# Antibody variants against a maltose acetyltransferase domain-containing protein

Our target is a maltose acetyltransferase domain-containing protein from Bacillaceae.

Target sequence: MKDKLKIHYKRGTEELKRDNIRAHRLNQEFNNTDVEEFERKEEIIRTLFGSVGDHPSLEHNFHCDLGYNIHVGDNFYAGYNCTILDMTEVIIGDNYLYENGDKLAEKLALLDD

Starting antibody Fv: VH: QVQLVQSGAEVKKPGASVKVSCKASGYGLTTPITNWVRQAPGQGLEWMGYIREQVGYTDYAQKVQGRVTMTADTSTSTAYMDLRSLRSDDTAVYYCARYKILGNSWKLAVWGQGTTVTVSS VL: DIVMTQTPLSLSVTPGQPASISCKSSQSLLDSDGDNYLYWYLQKPGQPPQLLIYEASNRLSGVPDRFSGSGSGTDFTLKISRVEAEDVGIYYCMQMGRLPLTFGQGTKVEIK

Computed backbone of the complex, before any changes:
Amino acid sequence: MKDKLKIHYKRGTEELKRDNIRAHRLNQEFNNTDVEEFERKEEIIRTLFGSVGDHPSLEHNFHCDLGYNIHVGDNFYAGYNCTILDMTEVIIGDNYLYENGDKLAEKLALLDD
Amino acid sequence: QVQLVQSGAEVKKPGASVKVSCKASGYGLTTPITNWVRQAPGQGLEWMGYIREQVGYTDYAQKVQGRVTMTADTSTSTAYMDLRSLRSDDTAVYYCARYKILGNSWKLAVWGQGTTVTVSS
Amino acid sequence: DIVMTQTPLSLSVTPGQPASISCKSSQSLLDSDGDNYLYWYLQKPGQPPQLLIYEASNRLSGVPDRFSGSGSGTDFTLKISRVEAEDVGIYYCMQMGRLPLTFGQGTKVEIK
Repeated sequence: MKDKLKIHYKRGTEELKRDNIRAHRLNQEFNNTDVEEFERKEEIIRTLFGSVGDHPSLEHNFHCDLGYNIHVGDNFYAGYNCTILDMTEVIIGDNYLYENGDKLAEKLALLDD
Repeated sequence: QVQLVQSGAEVKKPGASVKVSCKASGYGLTTPITNWVRQAPGQGLEWMGYIREQVGYTDYAQKVQGRVTMTADTSTSTAYMDLRSLRSDDTAVYYCARYKILGNSWKLAVWGQGTTVTVSS
Repeated sequence: DIVMTQTPLSLSVTPGQPASISCKSSQSLLDSDGDNYLYWYLQKPGQPPQLLIYEASNRLSGVPDRFSGSGSGTDFTLKISRVEAEDVGIYYCMQMGRLPLTFGQGTKVEIK
């Protein structure tokens, strides 16, 4: 599967470093929310991810590389300690459920196919 | 689904500036990469540039380079296109557009309603 | 810049008859993946462009099957098997292979 948006990528090392810091700050902000701050958590998810459907849900301690390469459909759920290595586009369809013990790192291979 | 709603029509004199807004509402598999495309009366479509809203990256068409600034306010999901030093040949309908994602296929399918900018002396 | 050339620029069609629009690009739009970065839009009077065909030959969901796209590389065709009154407007091809994004000049389709 291919990323048709490659014409919009910035490829400079300094830009990627800045983007990585942006994502890590948003990760920290998310992970410091109170567990009952549902609206704030959703607001951070929608700021961090490239695109998000209805009803996203993400547990603490989330980490990613860039954030804006993550695209999830409706009803996305990821449990505790989810890590998404989104140096390339990660596209996840509707109704995806990530449980403890499963890692999303393998999704990078799906994008490059 | 995501919808794009643009600001209203503008009438300007040569030498002035115009700033058009494009507010995204709704949720879905669409990216906050906003392209701006204009159309002069009776003419075809002309791409002006884009902004990747979350990080502020831009690329502008050569014809408007130096006169255009594209920005975004991610807290309000609103993109802006500011065109300066207006000339009569800048009279056009200005559109914002975003990509919709379907599987691994990305297509420029989400368009605002257009904003008419008239530059007259 | 990739130049997109459409022919004809104007087309007057009797209802129910076929129409064919050609789009030629100055550079190949065929990617190493085997996909053609060629898109067809219809702009009805007073409306923004609406996408009909993506990647040369794929109809967007909800687009009637009387519309079909074909071609590869530099030569592309949009066909309407039976033109209806609602098909009136200006048709554009567009490429997404490189920036700047570029459009053909447009083909105005009218009913006579």

Every structure and binding effect here comes from computation, not measurement.

## The light chain's rim and the heavy chain's loops

We call the binder's heavy and light chains HC and LC, numbering each sequentially. Our first candidate changes LC aspartate 31 to glycine and LC leucine 101 to threonine. The aspartate forms a salt bridge with target Lys6, and the leucine grazes target Ile7.

With both in place, the binder is predicted to underperform the starting design. No reliable complex emerges. Losing the charge pair may matter, but we cannot separate the mutations.

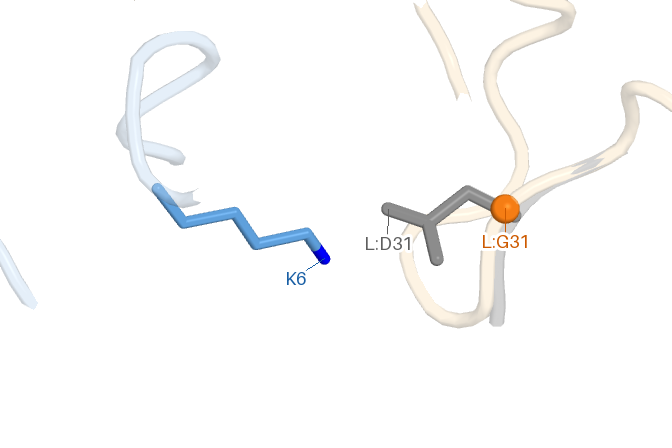
LC aspartate 31 to glycine is overlaid on the earlier pose near target Lys6, with the old side chain gray, the new residue orange and the target blue. Throughout, dashed lines are the polar contacts of just the one model drawn; the text goes by what most predictions agree on, which may be fewer bonds.

Next comes HC leucine 29 to tyrosine, in CDR-H1. The leucine rests against target His71, Val72 and Gly73.

With tyrosine present, we expect the binder's hold to loosen. Its placement becomes uncertain, perhaps because a rigid ring fits poorly where leucine lies along the target's strand.

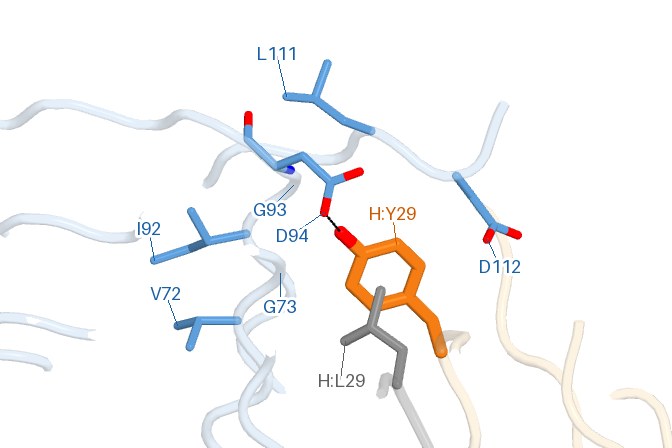
HC leucine 29 to tyrosine is shown with target Val72, Gly73 and Ile92.

Now take HC asparagine 35 to threonine with HC tyrosine 99 to histidine. The asparagine only brushes target His8, while the CDR-H3 tyrosine packs against target Leu5 and His8 and hydrogen-bonds to the latter.

The pair compromises predicted affinity and leaves no trustworthy pose. The tyrosine had more to lose, which makes its replacement the likelier cause.

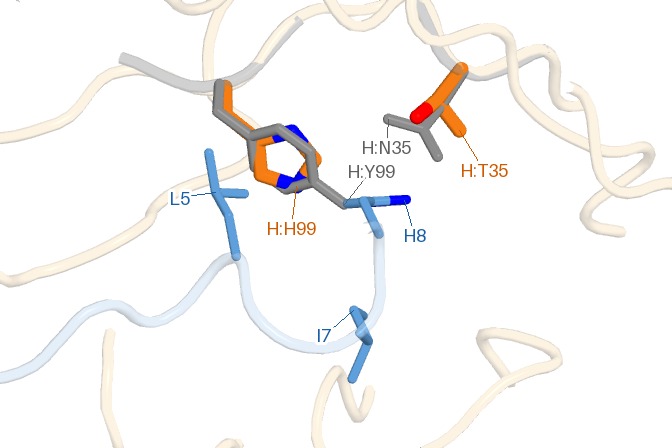
HC tyrosine 99 to histidine and asparagine 35 to threonine are overlaid on the earlier pose near target Leu5, Ile7 and His8.

What about HC tyrosine 27 to glutamate? This CDR-H1 ring lies across target Arg46, Gly53 and Asp54.

The computed effect is unfavorable for binding. We have no dependable structure, but glutamate gives up the ring's broad surface and may be repelled by target Asp54.

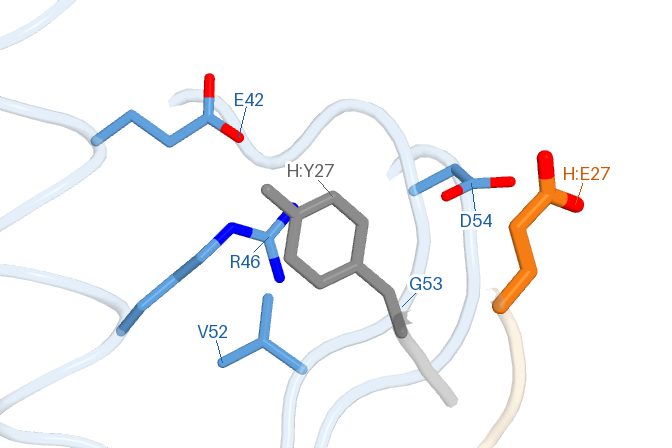
HC tyrosine 27 to glutamate is overlaid on the earlier pose near target Arg46, Gly53 and Asp54.

The next candidate combines HC glutamine 54 to asparagine with HC tryptophan 106 to phenylalanine. The CDR-H2 glutamine hydrogen-bonds to the backbone of target Thr47 and Phe49. The CDR-H3 tryptophan spans target Lys4, Leu5, His71, Glu89 and Ile91.

With these in place, the modelled binder falls behind the best design so far and finds no convincing position. Both mutations keep the chemical class while shrinking the side chain, so reach may matter at either site.

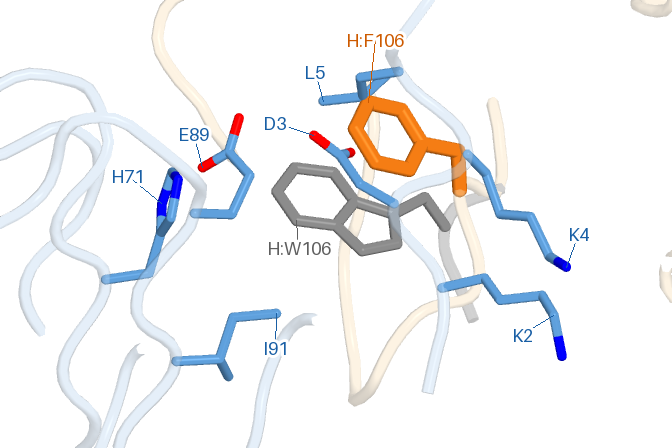
HC tryptophan 106 to phenylalanine is overlaid on the earlier pose near target Lys4, Leu5, His71, Glu89 and Ile91.

Consider HC valine 55 to arginine with LC tyrosine 37 to aspartate. The valine sits against target Asp19 and Tyr68, and the tyrosine against target Lys4.

Provided both are present, the hold is predicted to weaken. No clear pose results. Each new charge looks complementary to a target neighbor, but that apparently cannot make up for the changes in shape.

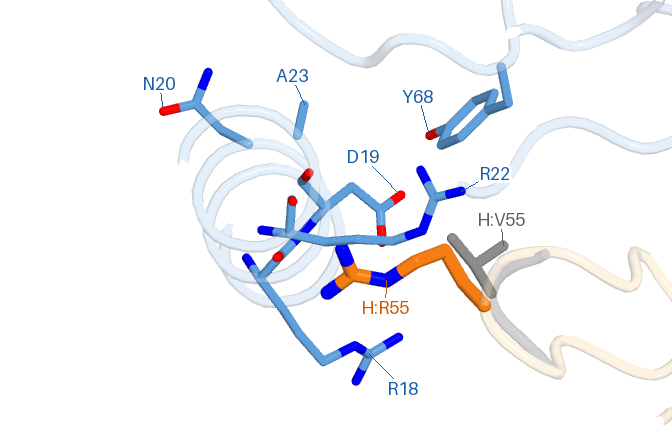
HC valine 55 to arginine is overlaid on the earlier pose near target Arg18, Asp19, Arg22 and Tyr68.

Also in CDR-H2, we have HC tyrosine 57 to lysine. The tyrosine packs against target Lys10, Glu15 and Asp19, and hydrogen-bonds to Arg18, Asp19 and the Glu15 backbone.

This mutation lowers computed affinity, leaving the complex unresolved. A flexible lysine probably cannot replace both ring and hydroxyl against this helix. The starting design remains the best design so far.

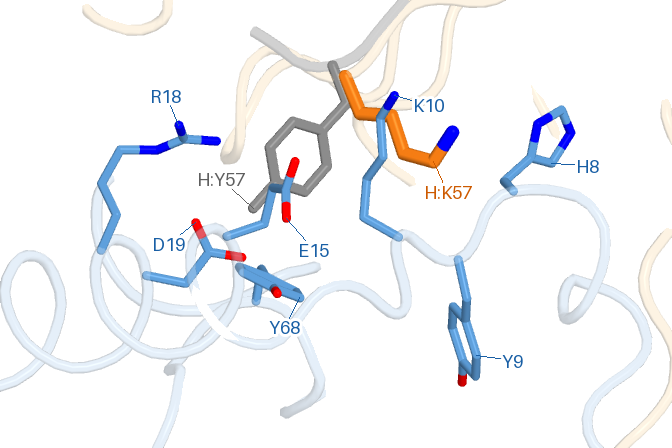
HC tyrosine 57 to lysine is overlaid on the earlier pose near target Lys10, Glu15, Arg18 and Asp19.

## CDR-H3 and the surrounding loops

Now we change HC isoleucine 101 to tyrosine. The isoleucine touches target His71 and Ile91, both in strands.

The predicted effect is strongly favorable for binding, and we carry this candidate forward as the best design so far. The tyrosine keeps target Ile91 and trades His71 for Met1. Elsewhere, HC Ile33 gains target Tyr9, HC Arg52 gains target His8, and HC Ser105 replaces HC Trp106 against target Lys4. The larger ring plausibly fills this space better and helps the neighboring loops settle.

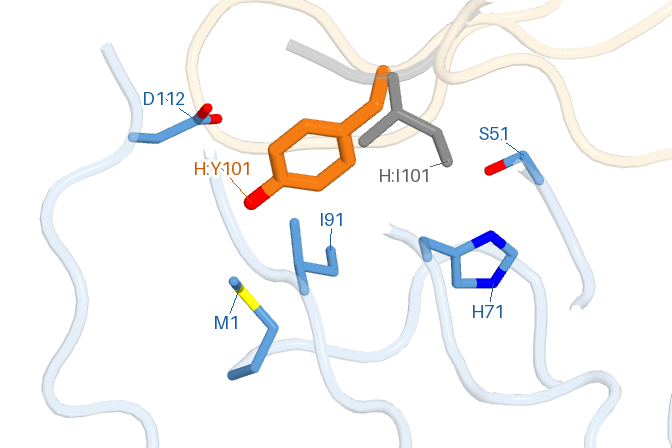
HC isoleucine 101 to tyrosine is shown with target Met1, His71 and Ile91.

On that background comes HC tyrosine 99 to asparagine. The ring still contacts target Leu5 and His8, with its hydrogen bond to His8.

With asparagine in place, the binder is predicted to trail the best design so far. The new residue merely skims target Leu5, and target Lys4 loses HC Ser105 and its salt bridge with LC Asp33, although LC Met96 gains target Ile7. Asparagine seems too short to hold target His8.

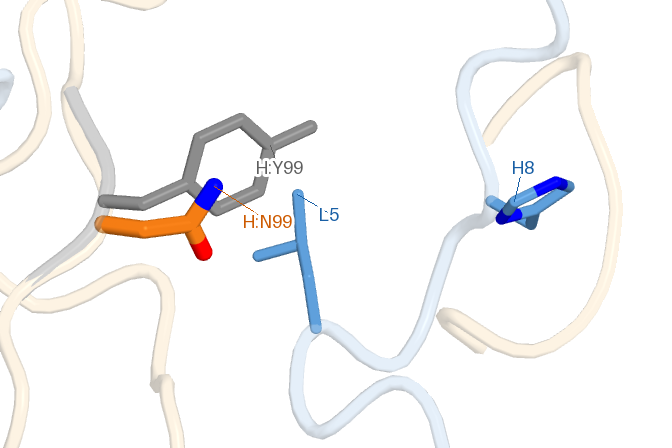
HC tyrosine 99 to asparagine is shown with target Leu5 and His8.

Next are HC tyrosine 27 to serine and HC tyrosine 57 to glycine. The first ring covers target Arg46, Gly53 and Asp54, and the second engages target Glu15 and Asp19.

Given both mutations, we expect the grip to slacken. Neither new residue keeps a steady contact, and HC Gly28 loses its backbone hydrogen bond with target Val52. Gains elsewhere, including a salt bridge from HC Arg52 to target Asp19, apparently cannot repay the lost aromatic surface.

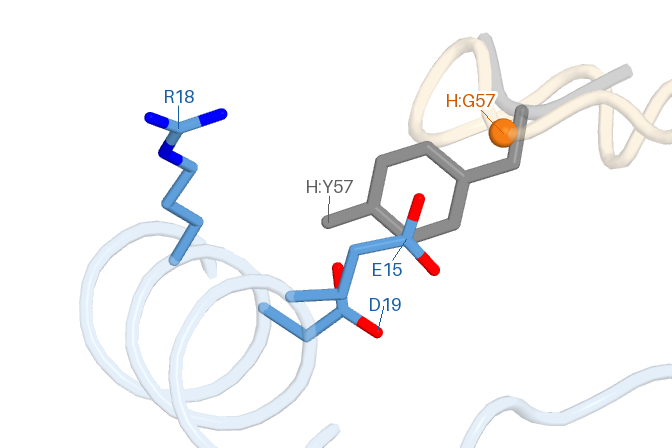
HC tyrosine 57 to glycine is shown with target Glu15, Arg18 and Asp19.

Over in CDR-L3, we pair LC glycine 97 to tyrosine with LC arginine 98 to glutamate. Both original residues only graze target Ile7.

These mutations leave predicted affinity about the same, and we do not keep them. The replacements also just graze Ile7, while HC Ile33 and HC Arg52 lose packing with target Tyr9 and His8, respectively. These LC positions seem too peripheral for size or charge to matter much.

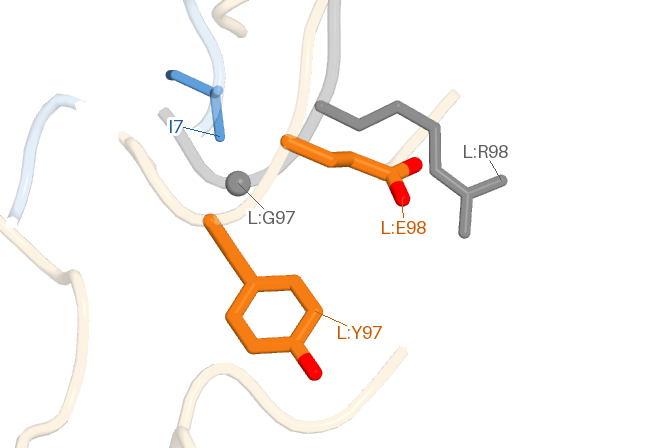
LC glycine 97 to tyrosine and arginine 98 to glutamate are shown with target Ile7.

## CDR-H2 and its neighbors

Here we combine HC threonine 31 to leucine with HC glutamine 54 to tyrosine. The threonine lightly touches target Leu5, Tyr9, Gly50, Ser51 and His71. The glutamine hydrogen-bonds to the backbone of target Thr47 and Phe49, and through its own backbone to target Arg22.

The computed effect is severely unfavorable for binding, with no credible pose. Either larger residue might crowd the interface, and tyrosine is unlikely to reproduce the amide's hydrogen bonds.

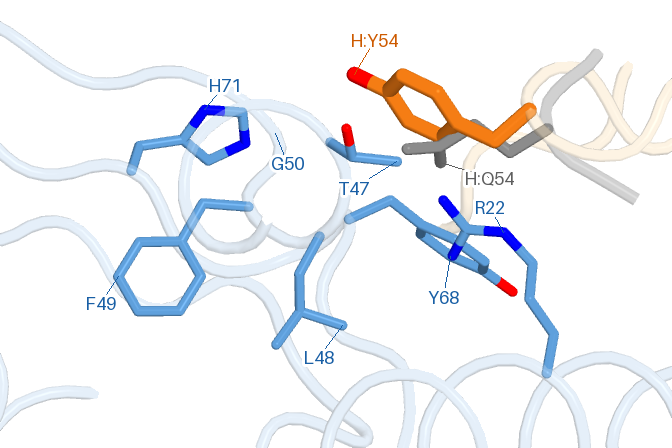
HC glutamine 54 to tyrosine is shown with target Arg22, Thr47 and Phe49.

Then come HC tyrosine 50 to serine and HC arginine 52 to asparagine. The tyrosine leans on target His8 and hydrogen-bonds to its backbone. The arginine lies against target His8 and Tyr9 and hydrogen-bonds to Tyr68.

With this pair, the binder is predicted to fall far below the best design so far. We cannot place it reliably, but the shorter side chains probably leave the target's His8 loop poorly supported.

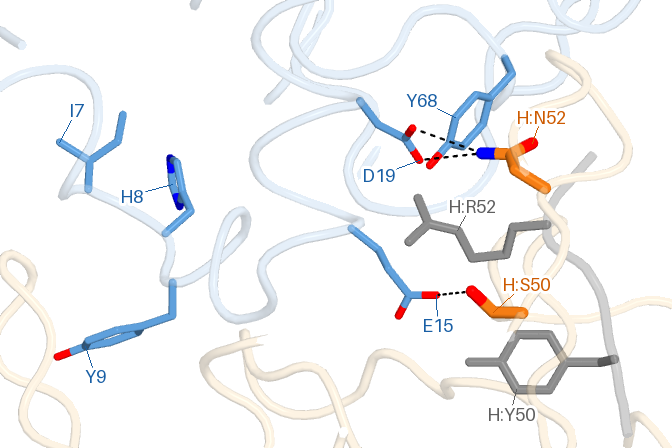
HC arginine 52 to asparagine and tyrosine 50 to serine are shown with target His8, Tyr9 and Tyr68.

## From CDR-H1 across to the light chain

Take HC leucine 29 to valine with HC proline 32 to leucine. The original leucine meets target His71 and Val72, and the proline sits on target Gly50.

With both present, the modelled hold loosens sharply. HC Val29 retains only target His71, and HC Leu32 hardly reaches Gly50. Hydrogen bonds from HC Gly28 to target Val52 and from HC Tyr57 to target Asp19 disappear, though that tyrosine picks up target Lys10. This suggests a shift extending beyond CDR-H1.

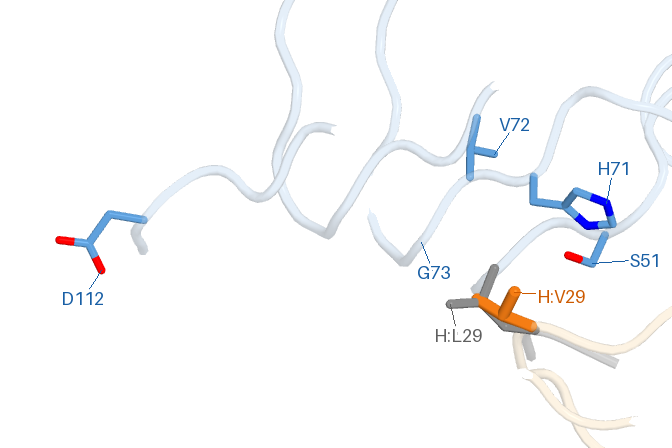
HC leucine 29 to valine is shown with target His71, Val72 and Gly73.

Our next candidate has HC tyrosine 101 to valine and LC aspartate 35 to glutamate. The tyrosine contacts target Met1 and Ile91, and the aspartate forms salt bridges with target Lys2 and Lys4.

These mutations greatly reduce predicted affinity, and no dependable complex forms. That fits the earlier preference for tyrosine over a branched aliphatic residue, although the longer glutamate could also disturb the salt bridges.

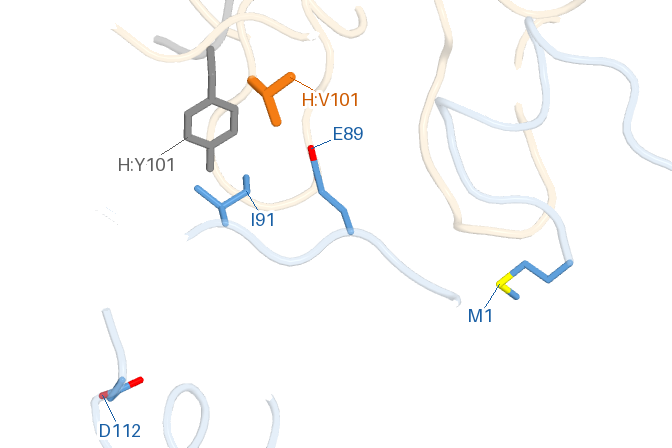
HC tyrosine 101 to valine is shown with target Met1, Glu89 and Ile91.

Now consider HC proline 32 to lysine with LC methionine 96 to leucine. The proline rests on target Gly50, and the methionine on target Lys4.

The predicted effect is favorable for binding, so both mutations join the best design so far. HC Lys32 hydrogen-bonds to the backbone of target Arg46, while LC Leu96 just brushes target Ile7. HC Gln54 adds a hydrogen bond to the target's Leu48 backbone and packing against Tyr68, though some packing around target His8 and Tyr9 goes. Lysine's amine may suit an exposed carbonyl near the helix end, but neither mutation is tested alone.

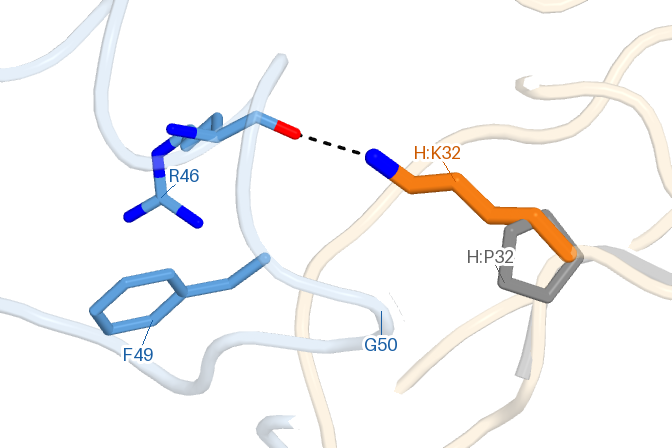
HC proline 32 to lysine is shown with target Arg46, Phe49 and Gly50.

We turn to HC tyrosine 27 to glutamate with HC glycine 28 to valine. The ring covers target Arg46, Gly53 and Asp54, and the glycine pairs backbone to backbone with target Val52.

With these in place, the binder is predicted to fall well short of the best design so far. Both new residues make only glancing contacts. HC Leu29 loses target Val72 and Gly73 while gaining a hydrogen bond to Ser51, and HC Lys32 switches from target Arg46 to Gly50. The loop appears to slip, perhaps because the ring is gone and valine restricts the backbone.

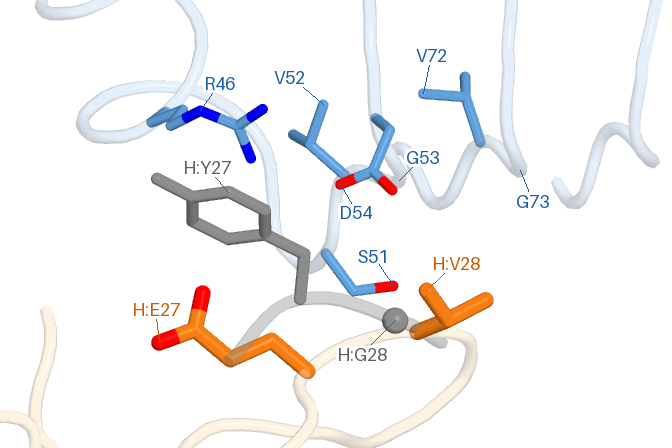
HC tyrosine 27 to glutamate and glycine 28 to valine are shown with target Arg46, Ser51, Val52 and Asp54.

## The whole interface

The best design overall carries HC isoleucine 101 to tyrosine, HC proline 32 to lysine and LC methionine 96 to leucine. It is predicted to bind far better than the start, with a confidently modelled interface.

Final sequence: VH: QVQLVQSGAEVKKPGASVKVSCKASGYGLTTKITNWVRQAPGQGLEWMGYIREQVGYTDYAQKVQGRVTMTADTSTSTAYMDLRSLRSDDTAVYYCARYKYLGNSWKLAVWGQGTTVTVSS VL: DIVMTQTPLSLSVTPGQPASISCKSSQSLLDSDGDNYLYWYLQKPGQPPQLLIYEASNRLSGVPDRFSGSGSGTDFTLKISRVEAEDVGIYYCMQLGRLPLTFGQGTKVEIK

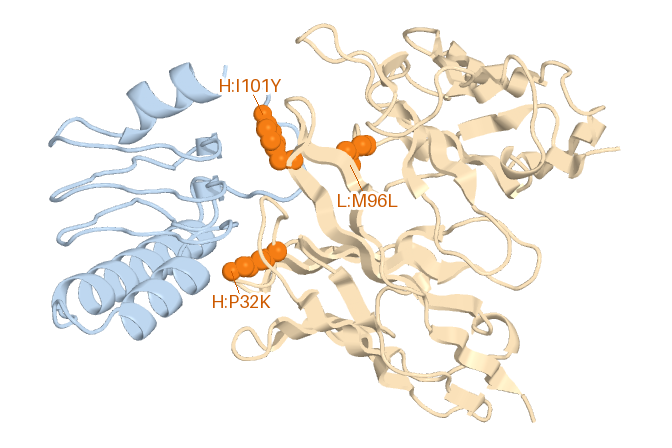
The final complex shows the target in pale blue and the binder in pale orange, with side chains that differ from the start as orange spheres.

So what does this target want? The predictions favor aromatic residues on the heavy chain. Single mutations support tyrosine at HC 101 against target Ile91, HC 99 against Leu5 and His8, HC 57 against Glu15 and Asp19, and HC 27 across Arg46, Gly53 and Asp54. They also favor leucine over tyrosine at HC 29.

With less certainty, because the evidence comes from paired mutations, they favor HC Trp106 against the target's strands, HC Tyr50 and HC Arg52 near target His8 and Tyr68, and hydrogen bonds to the target's backbone from HC Gly28, HC Lys32 and HC Gln54. On the same footing, LC Asp31, LC Asp35 and LC Tyr37 suit the target's N-terminal lysines, and LC Leu96 comes along with HC Lys32.

The predictions argue against shrinking the contacting rings, pulling CDR-H1 away from target Val52, or trading a well-packed side chain for a charge simply because an opposite charge lies nearby.